Designing a nanobody against a PerC family transcriptional regulator

The target was a PerC family transcriptional regulator from the Klebsiella/Raoultella group.

Target sequence: MSRSAKRPPLVAVTPAAMEIEQRAIARENKGQYRLAARLWLECMDAATGEVERARIAIRRDQCIGRGNRLRQGCYAGICATSGVIYD

Starting nanobody, numbered sequentially along its chain: QVQLVESGGRLVQTGGSLRLSCAASGDTFRILGMGWFRQAPGKEREFVAAITWINSRPYYADSVAGRFTISRDNAKNTVALQMNSLKPEDTAIYYCAAAVGLRTGAEFDYWGQGTQVTVSS

All structures and outcomes here were computed by a predictive model, and none has been tested experimentally.

The first variant combined Trp53→Arg and Asn55→Arg in CDR2 with Gly105→Ala in CDR3. Trp53 and Asn55 had hydrogen-bonded to target Asp61, and Gly105 had paired backbones with target Leu10. The variant ranked better and became the working design. Both arginines kept backbone bonds to Asp61, while Ala105 lost the Leu10 pairing. Binder Arg55 also reached target Ile64 and formed a salt bridge with target Asp87, despite the like charge of target Arg60 nearby. Positive charge plausibly suited these aspartates, though no edit was tested alone.

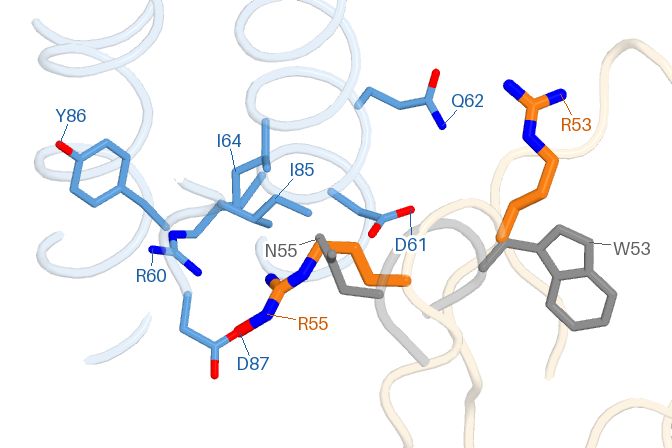
Asn55→Arg and Trp53→Arg near target Arg60, Asp61, Ile64 and Asp87, with old side chains gray, new ones orange and target residues blue. Only one of the repeated predictions is pictured each time, with dashes for its possible hydrogen bonds; some don't hold up in repeat predictions, and the text doesn't count them.

Thr52→Met changed a CDR2 residue that lay against target Ala57, Ile58 and Asp61 and hydrogen-bonded to that aspartate. It ranked far worse than the working design. The model could no longer place the nanobody confidently. Methionine lacks threonine's hydroxyl and is longer, so it probably both removed the bond and crowded a snug site.

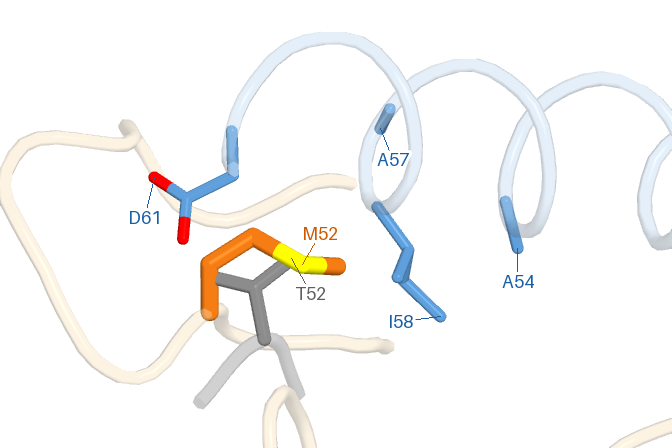
Thr52→Met with target Ala54, Ala57, Ile58 and Asp61.

Ala106→Trp enlarged a CDR3 residue that only grazed target Val51 and Arg55. The result ranked worse and was dropped. Tryptophan lay against target Val13, and binder Leu102 and Ala105 gained contacts with target Arg55. Those additions do not explain the decline, although the bulky ring may have fitted the loop poorly.

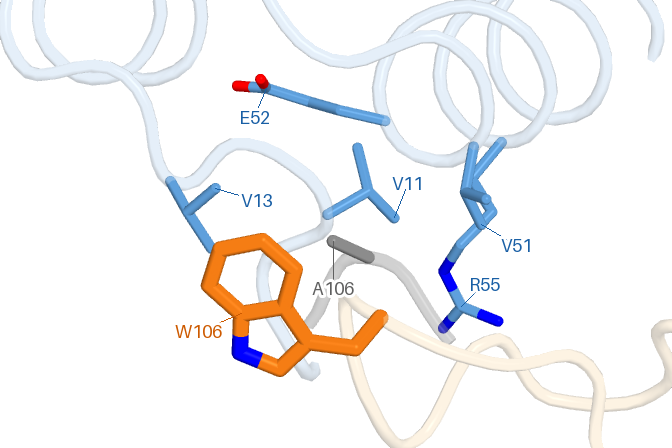
Ala106→Trp with target Val11, Val13, Val51, Glu52 and Arg55.

Phe108→Tyr added a hydroxyl to a CDR3 ring nestled against target Val51, Arg55 and Ile58. This variant fell far below the working design. No reliable arrangement of the complex emerged. The site may have offered the hydroxyl neither room nor a partner, and burying an unpaired polar group is costly.

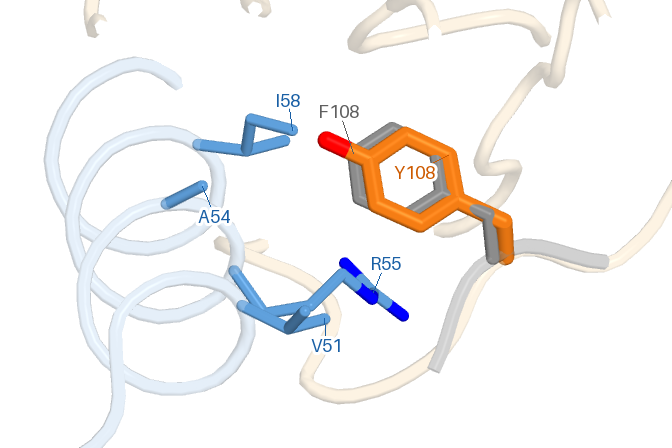
Phe108→Tyr, laid onto the earlier design's pose, with target Val51, Ala54, Arg55 and Ile58.

Another variant paired Phe108→Tyr with Ala99→Gly, removing a CDR3 methyl group that touched target Arg55. It too ranked far worse. The docking was again uncertain, so any room or flexibility from glycine failed to rescue the tyrosine. Because tyrosine alone had done comparable harm, little could be learned about position 99.

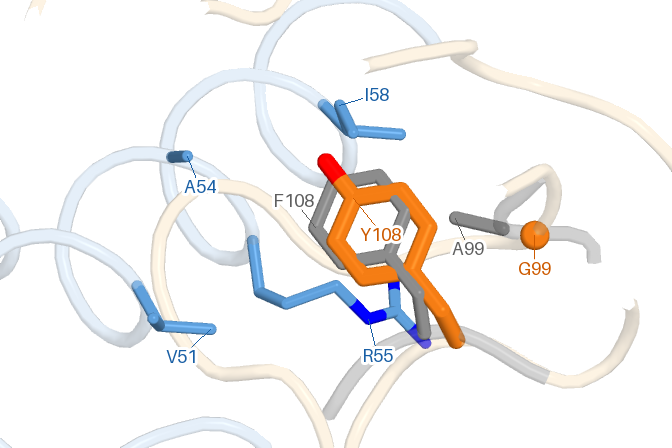
Phe108→Tyr and Ala99→Gly, laid onto the earlier design's pose, with target Val51, Ala54, Arg55 and Ile58.

Thr52→Glu, Ile54→Leu and Phe108→Trp came together. Thr52 had bonded to target Asp61, Ile54 had covered target Asp61, Gln62 and Gly65, and Phe108 had filled the patch around target Ile58. The ranking was far worse. With no dependable complex to inspect, the cause remained open. Glutamate could have repelled Asp61, and tryptophan could have overfilled the phenylalanine's site.

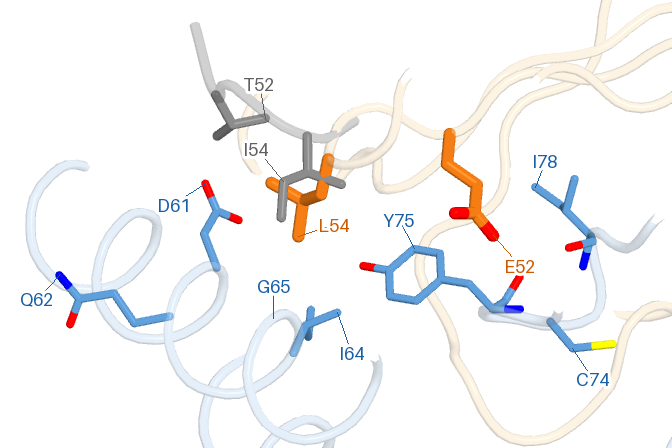
Ile54→Leu and Thr52→Glu with target Asp61, Gln62, Ile64 and Gly65.

Tyr59→Asp replaced a CDR2 ring that rested on target Met44 and Ala57. The variant ranked far worse, and the model settled on no trustworthy binding position. A short, negatively charged side chain probably could not cover this nonpolar surface and would have been costly to shield from water.

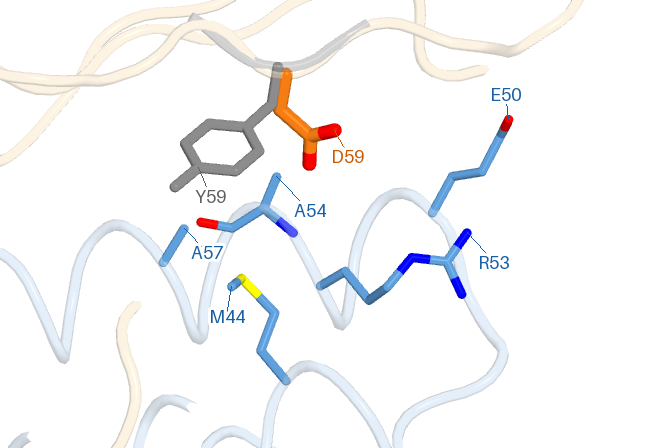
Tyr59→Asp, laid onto the earlier design's pose, with target Met44, Glu50, Arg53, Ala54 and Ala57.

Gly101→Met and Thr104→Gly both altered CDR3. The backbone of Gly101 had hydrogen-bonded to target Arg55, which Thr104 only brushed. This pair ranked better and was carried into the working design. Neither new residue made much contact, but the nanobody shifted on the target. Binder Leu32 and Ala106 now met target Ile58, and binder Glu107 formed a salt bridge with target Arg55. The benefit seemed indirect, perhaps from a reshaped loop, and could not be assigned to either edit.

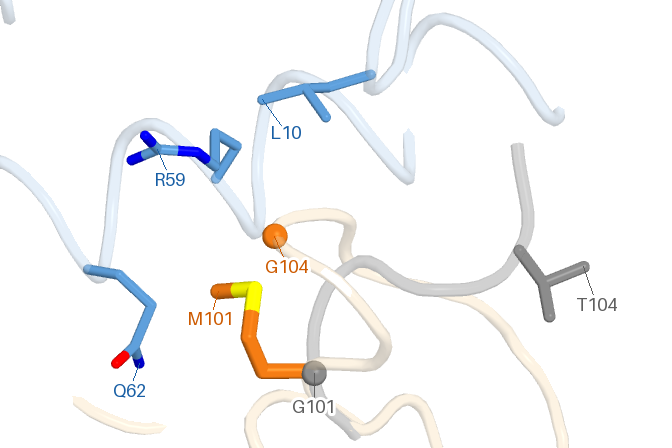
Thr104→Gly and Gly101→Met, with the old binder laid onto the new pose, near target Leu10, Arg59 and Gln62.

Ala106→Val modestly enlarged the CDR3 residue that now touched target Ile58. It ranked better, and valine joined the working design. Val106 fitted against target Val11, Arg55, Ile58 and Arg59, and its backbone hydrogen-bonded to that Arg55. Binder Phe108 gained contact with target Ala54, while binder Leu32 left Ile58. Arginine has a nonpolar stem, so a compact branched side chain probably filled this hollow well. Tryptophan may have been too large, though it was tried before the nanobody shifted.

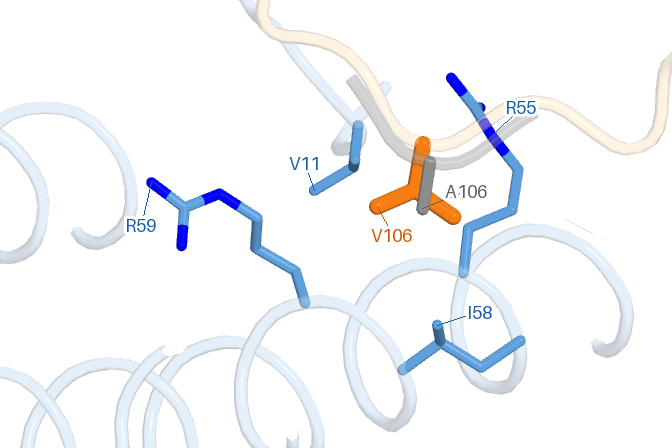
Ala106→Val with target Val11, Arg55, Ile58 and Arg59.

Phe108→Met exchanged the ring lying on target Ala54, Arg55 and Ile58 for a flexible nonpolar chain. A far worse ranking followed. Methionine just skimmed Ile58, the nanobody moved, and binder Val106 no longer rested against target Arg55. Hydrophobicity alone was apparently insufficient, and the flat ring may also have steadied the neighboring loop.

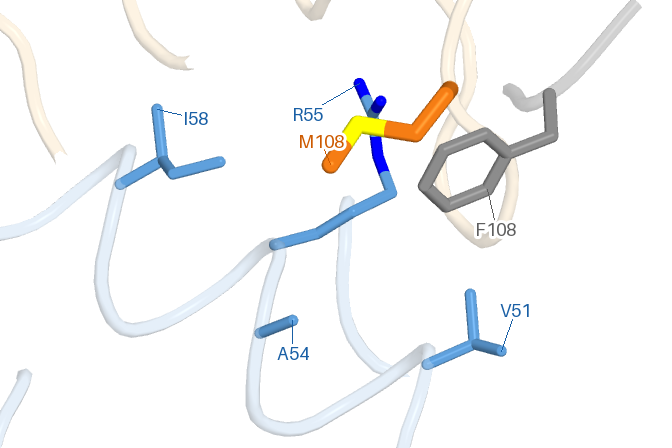
Phe108→Met with target Val51, Ala54, Arg55 and Ile58.

The next variant carried Gly33→Ala in CDR1 and Arg57→His in CDR2. Gly33 had been in faint contact with target Ile58, and binder Arg57 had no consistent partner. Together they ranked far worse. Ala33 and its neighbor Leu32 pressed on Ile58, but binder Arg53 and Ile54 lost their backbone bonds to target Asp61. Since His57 also lacked a steady contact, the added methyl was the likelier cause, perhaps wedging CDR2 away, though it was not tested separately.

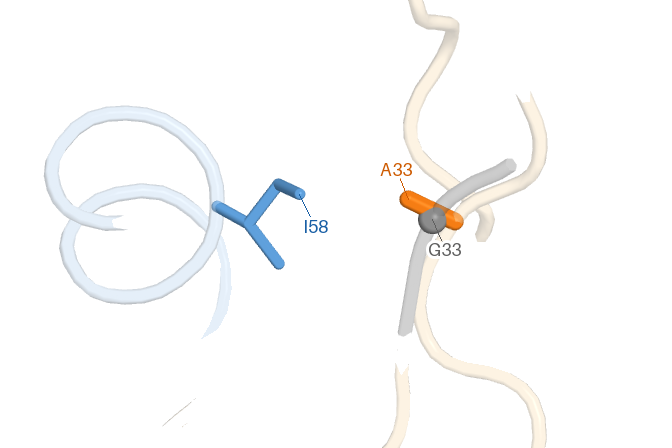
Gly33→Ala with target Ile58.

Arg57→Val and Tyr59→Arg changed two CDR2 residues, the first without a steady partner and the second lying on target Met44 and Ala57. The ranking was about the same, and the working design stayed. Val57 remained unengaged. Binder Arg59 preserved the tyrosine's contacts despite approaching the like charge of target Arg53. Its long stem could apparently cover the surface that aspartate had been too short to cover, so a ring seemed optional here.

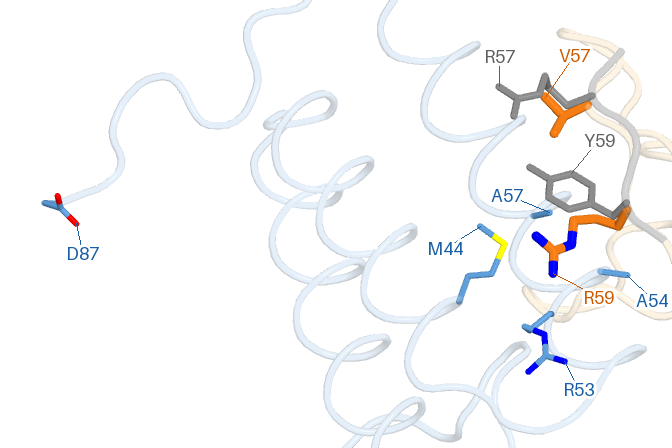
Tyr59→Arg and Arg57→Val with target Met44, Arg53, Ala54, Ala57 and Asp87.

Ile54→Thr in CDR2 was combined with Ala99→Leu and Gly104→Tyr in CDR3. Ile54 had spanned target Asp61, Gln62 and Gly65, while Ala99 and Gly104 lightly touched target Ile58 and Arg59, respectively. This combination ranked far worse. Thr54 added a hydrogen bond to Asp61 but gave up Gln62 and Gly65, Leu99 leaned on Ile58, and Tyr104 grazed target Leu10. The nanobody shifted, and although CDR3 gained contacts, binder Arg53 lost its backbone bond to Asp61 and binder Arg55 its salt bridge there. Those losses may have outweighed the gains, but no single edit could be blamed.

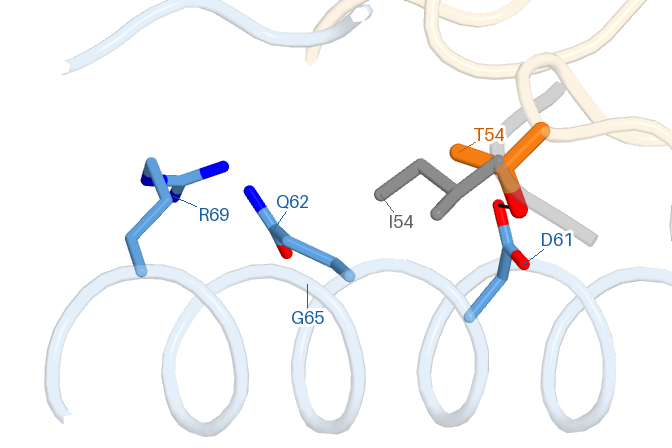
Ile54→Thr with target Asp61, Gln62, Gly65 and Arg69.

Phe108→Leu put a branched aliphatic side chain in place of the ring against target Ala54, Arg55 and Ile58. It ranked far below the working design. The model could not dock it with confidence. Taken with methionine and tyrosine, this suggested that the site needed phenylalanine's particular size, flatness and nonpolar edge.

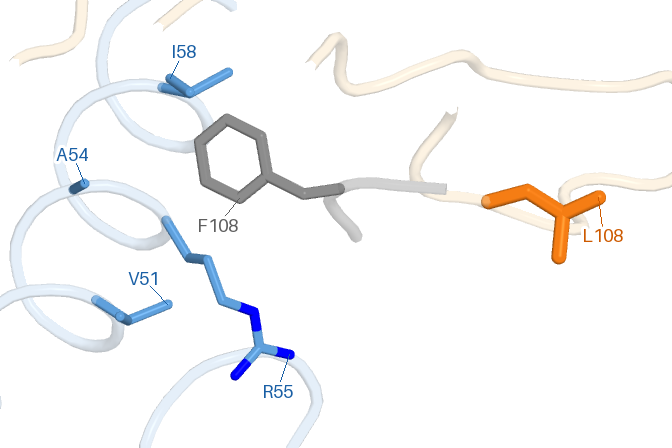
Phe108→Leu, laid onto the earlier design's pose, with target Val51, Ala54, Arg55 and Ile58.

Arg57→Lys kept the positive charge at a CDR2 position with no lasting target contact. The ranking hardly moved, and the edit was not kept. Lysine found no steady partner either, as might be expected for a conservative change outside the core of the interface.

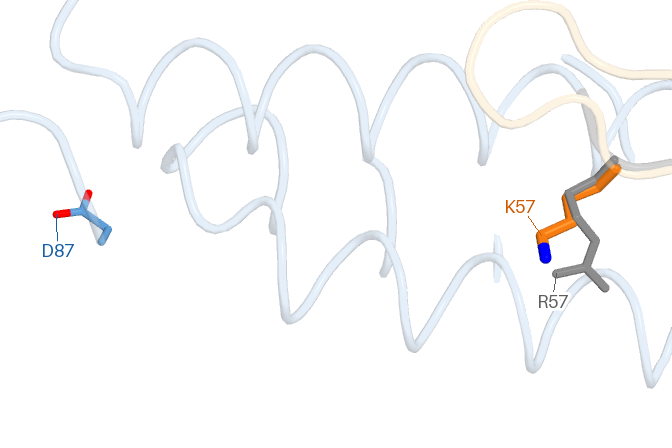
Arg57→Lys with target Asp87.

Arg103→Trp and Glu107→Asp both lay in CDR3, where Arg103 had no regular contact and Glu107 formed the salt bridge with target Arg55. The variant ranked about level with the working design and was not adopted. Trp103 only brushed target Leu10, and Asp107 kept the bridge. Binder Arg57 picked up target Asp87, while Val106 loosened from target Arg55. The charge at position 107 seemed to matter more than its reach.

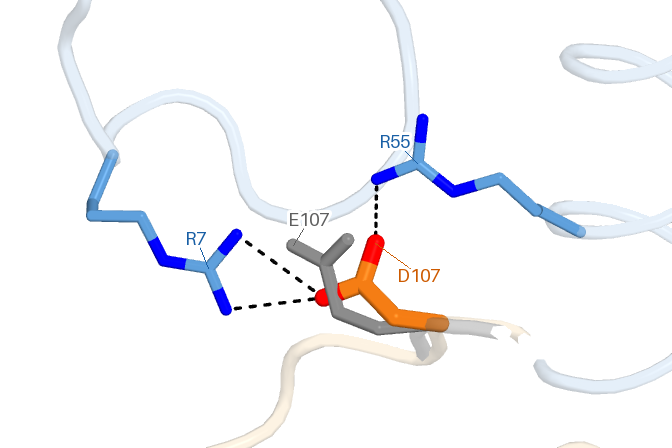
Glu107→Asp with target Arg7 and Arg55.

The best design overall was the one completed by Ala106→Val, which also carried Trp53→Arg, Asn55→Arg, Gly101→Met, Thr104→Gly and Gly105→Ala. It ranked far better than the start, and its interface was confidently predicted.

Final sequence: QVQLVESGGRLVQTGGSLRLSCAASGDTFRILGMGWFRQAPGKEREFVAAITRIRSRPYYADSVAGRFTISRDNAKNTVALQMNSLKPEDTAIYYCAAAVMLRGAVEFDYWGQGTQVTVSS

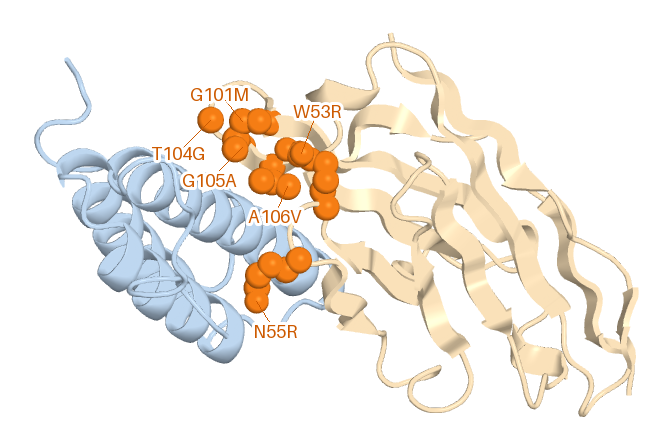
The whole final complex, with the target pale blue, the binder pale orange and the side chains that differ from the start as orange spheres.

The predictions favored a binder that followed the target's helical face from Glu50 to Gly65. CDR2 held target Asp61 through the hydroxyl of Thr52, the backbones of residues 53 to 55 and a salt bridge from binder Arg55, with Ile54 covering the adjacent surface. CDR3 fitted around target Arg55 and Ile58, where the predictions favored phenylalanine at 108, a compact valine at 106 and an acidic residue at 107. Binder position 59 suited a side chain long enough to cover target Met44 and Ala57. Framework Phe37 and Phe47 contacted the region from target Glu50 to Ala54, but were never varied.

The predictions argued against replacing Phe108, lengthening Thr52, or placing aspartate at 59 or tryptophan at 106. Less certainly, they argued against enlarging Gly33, while binder positions 57 and 103 appeared tolerant. Above all, they disfavored trading the hold on target Asp61 for extra contact elsewhere.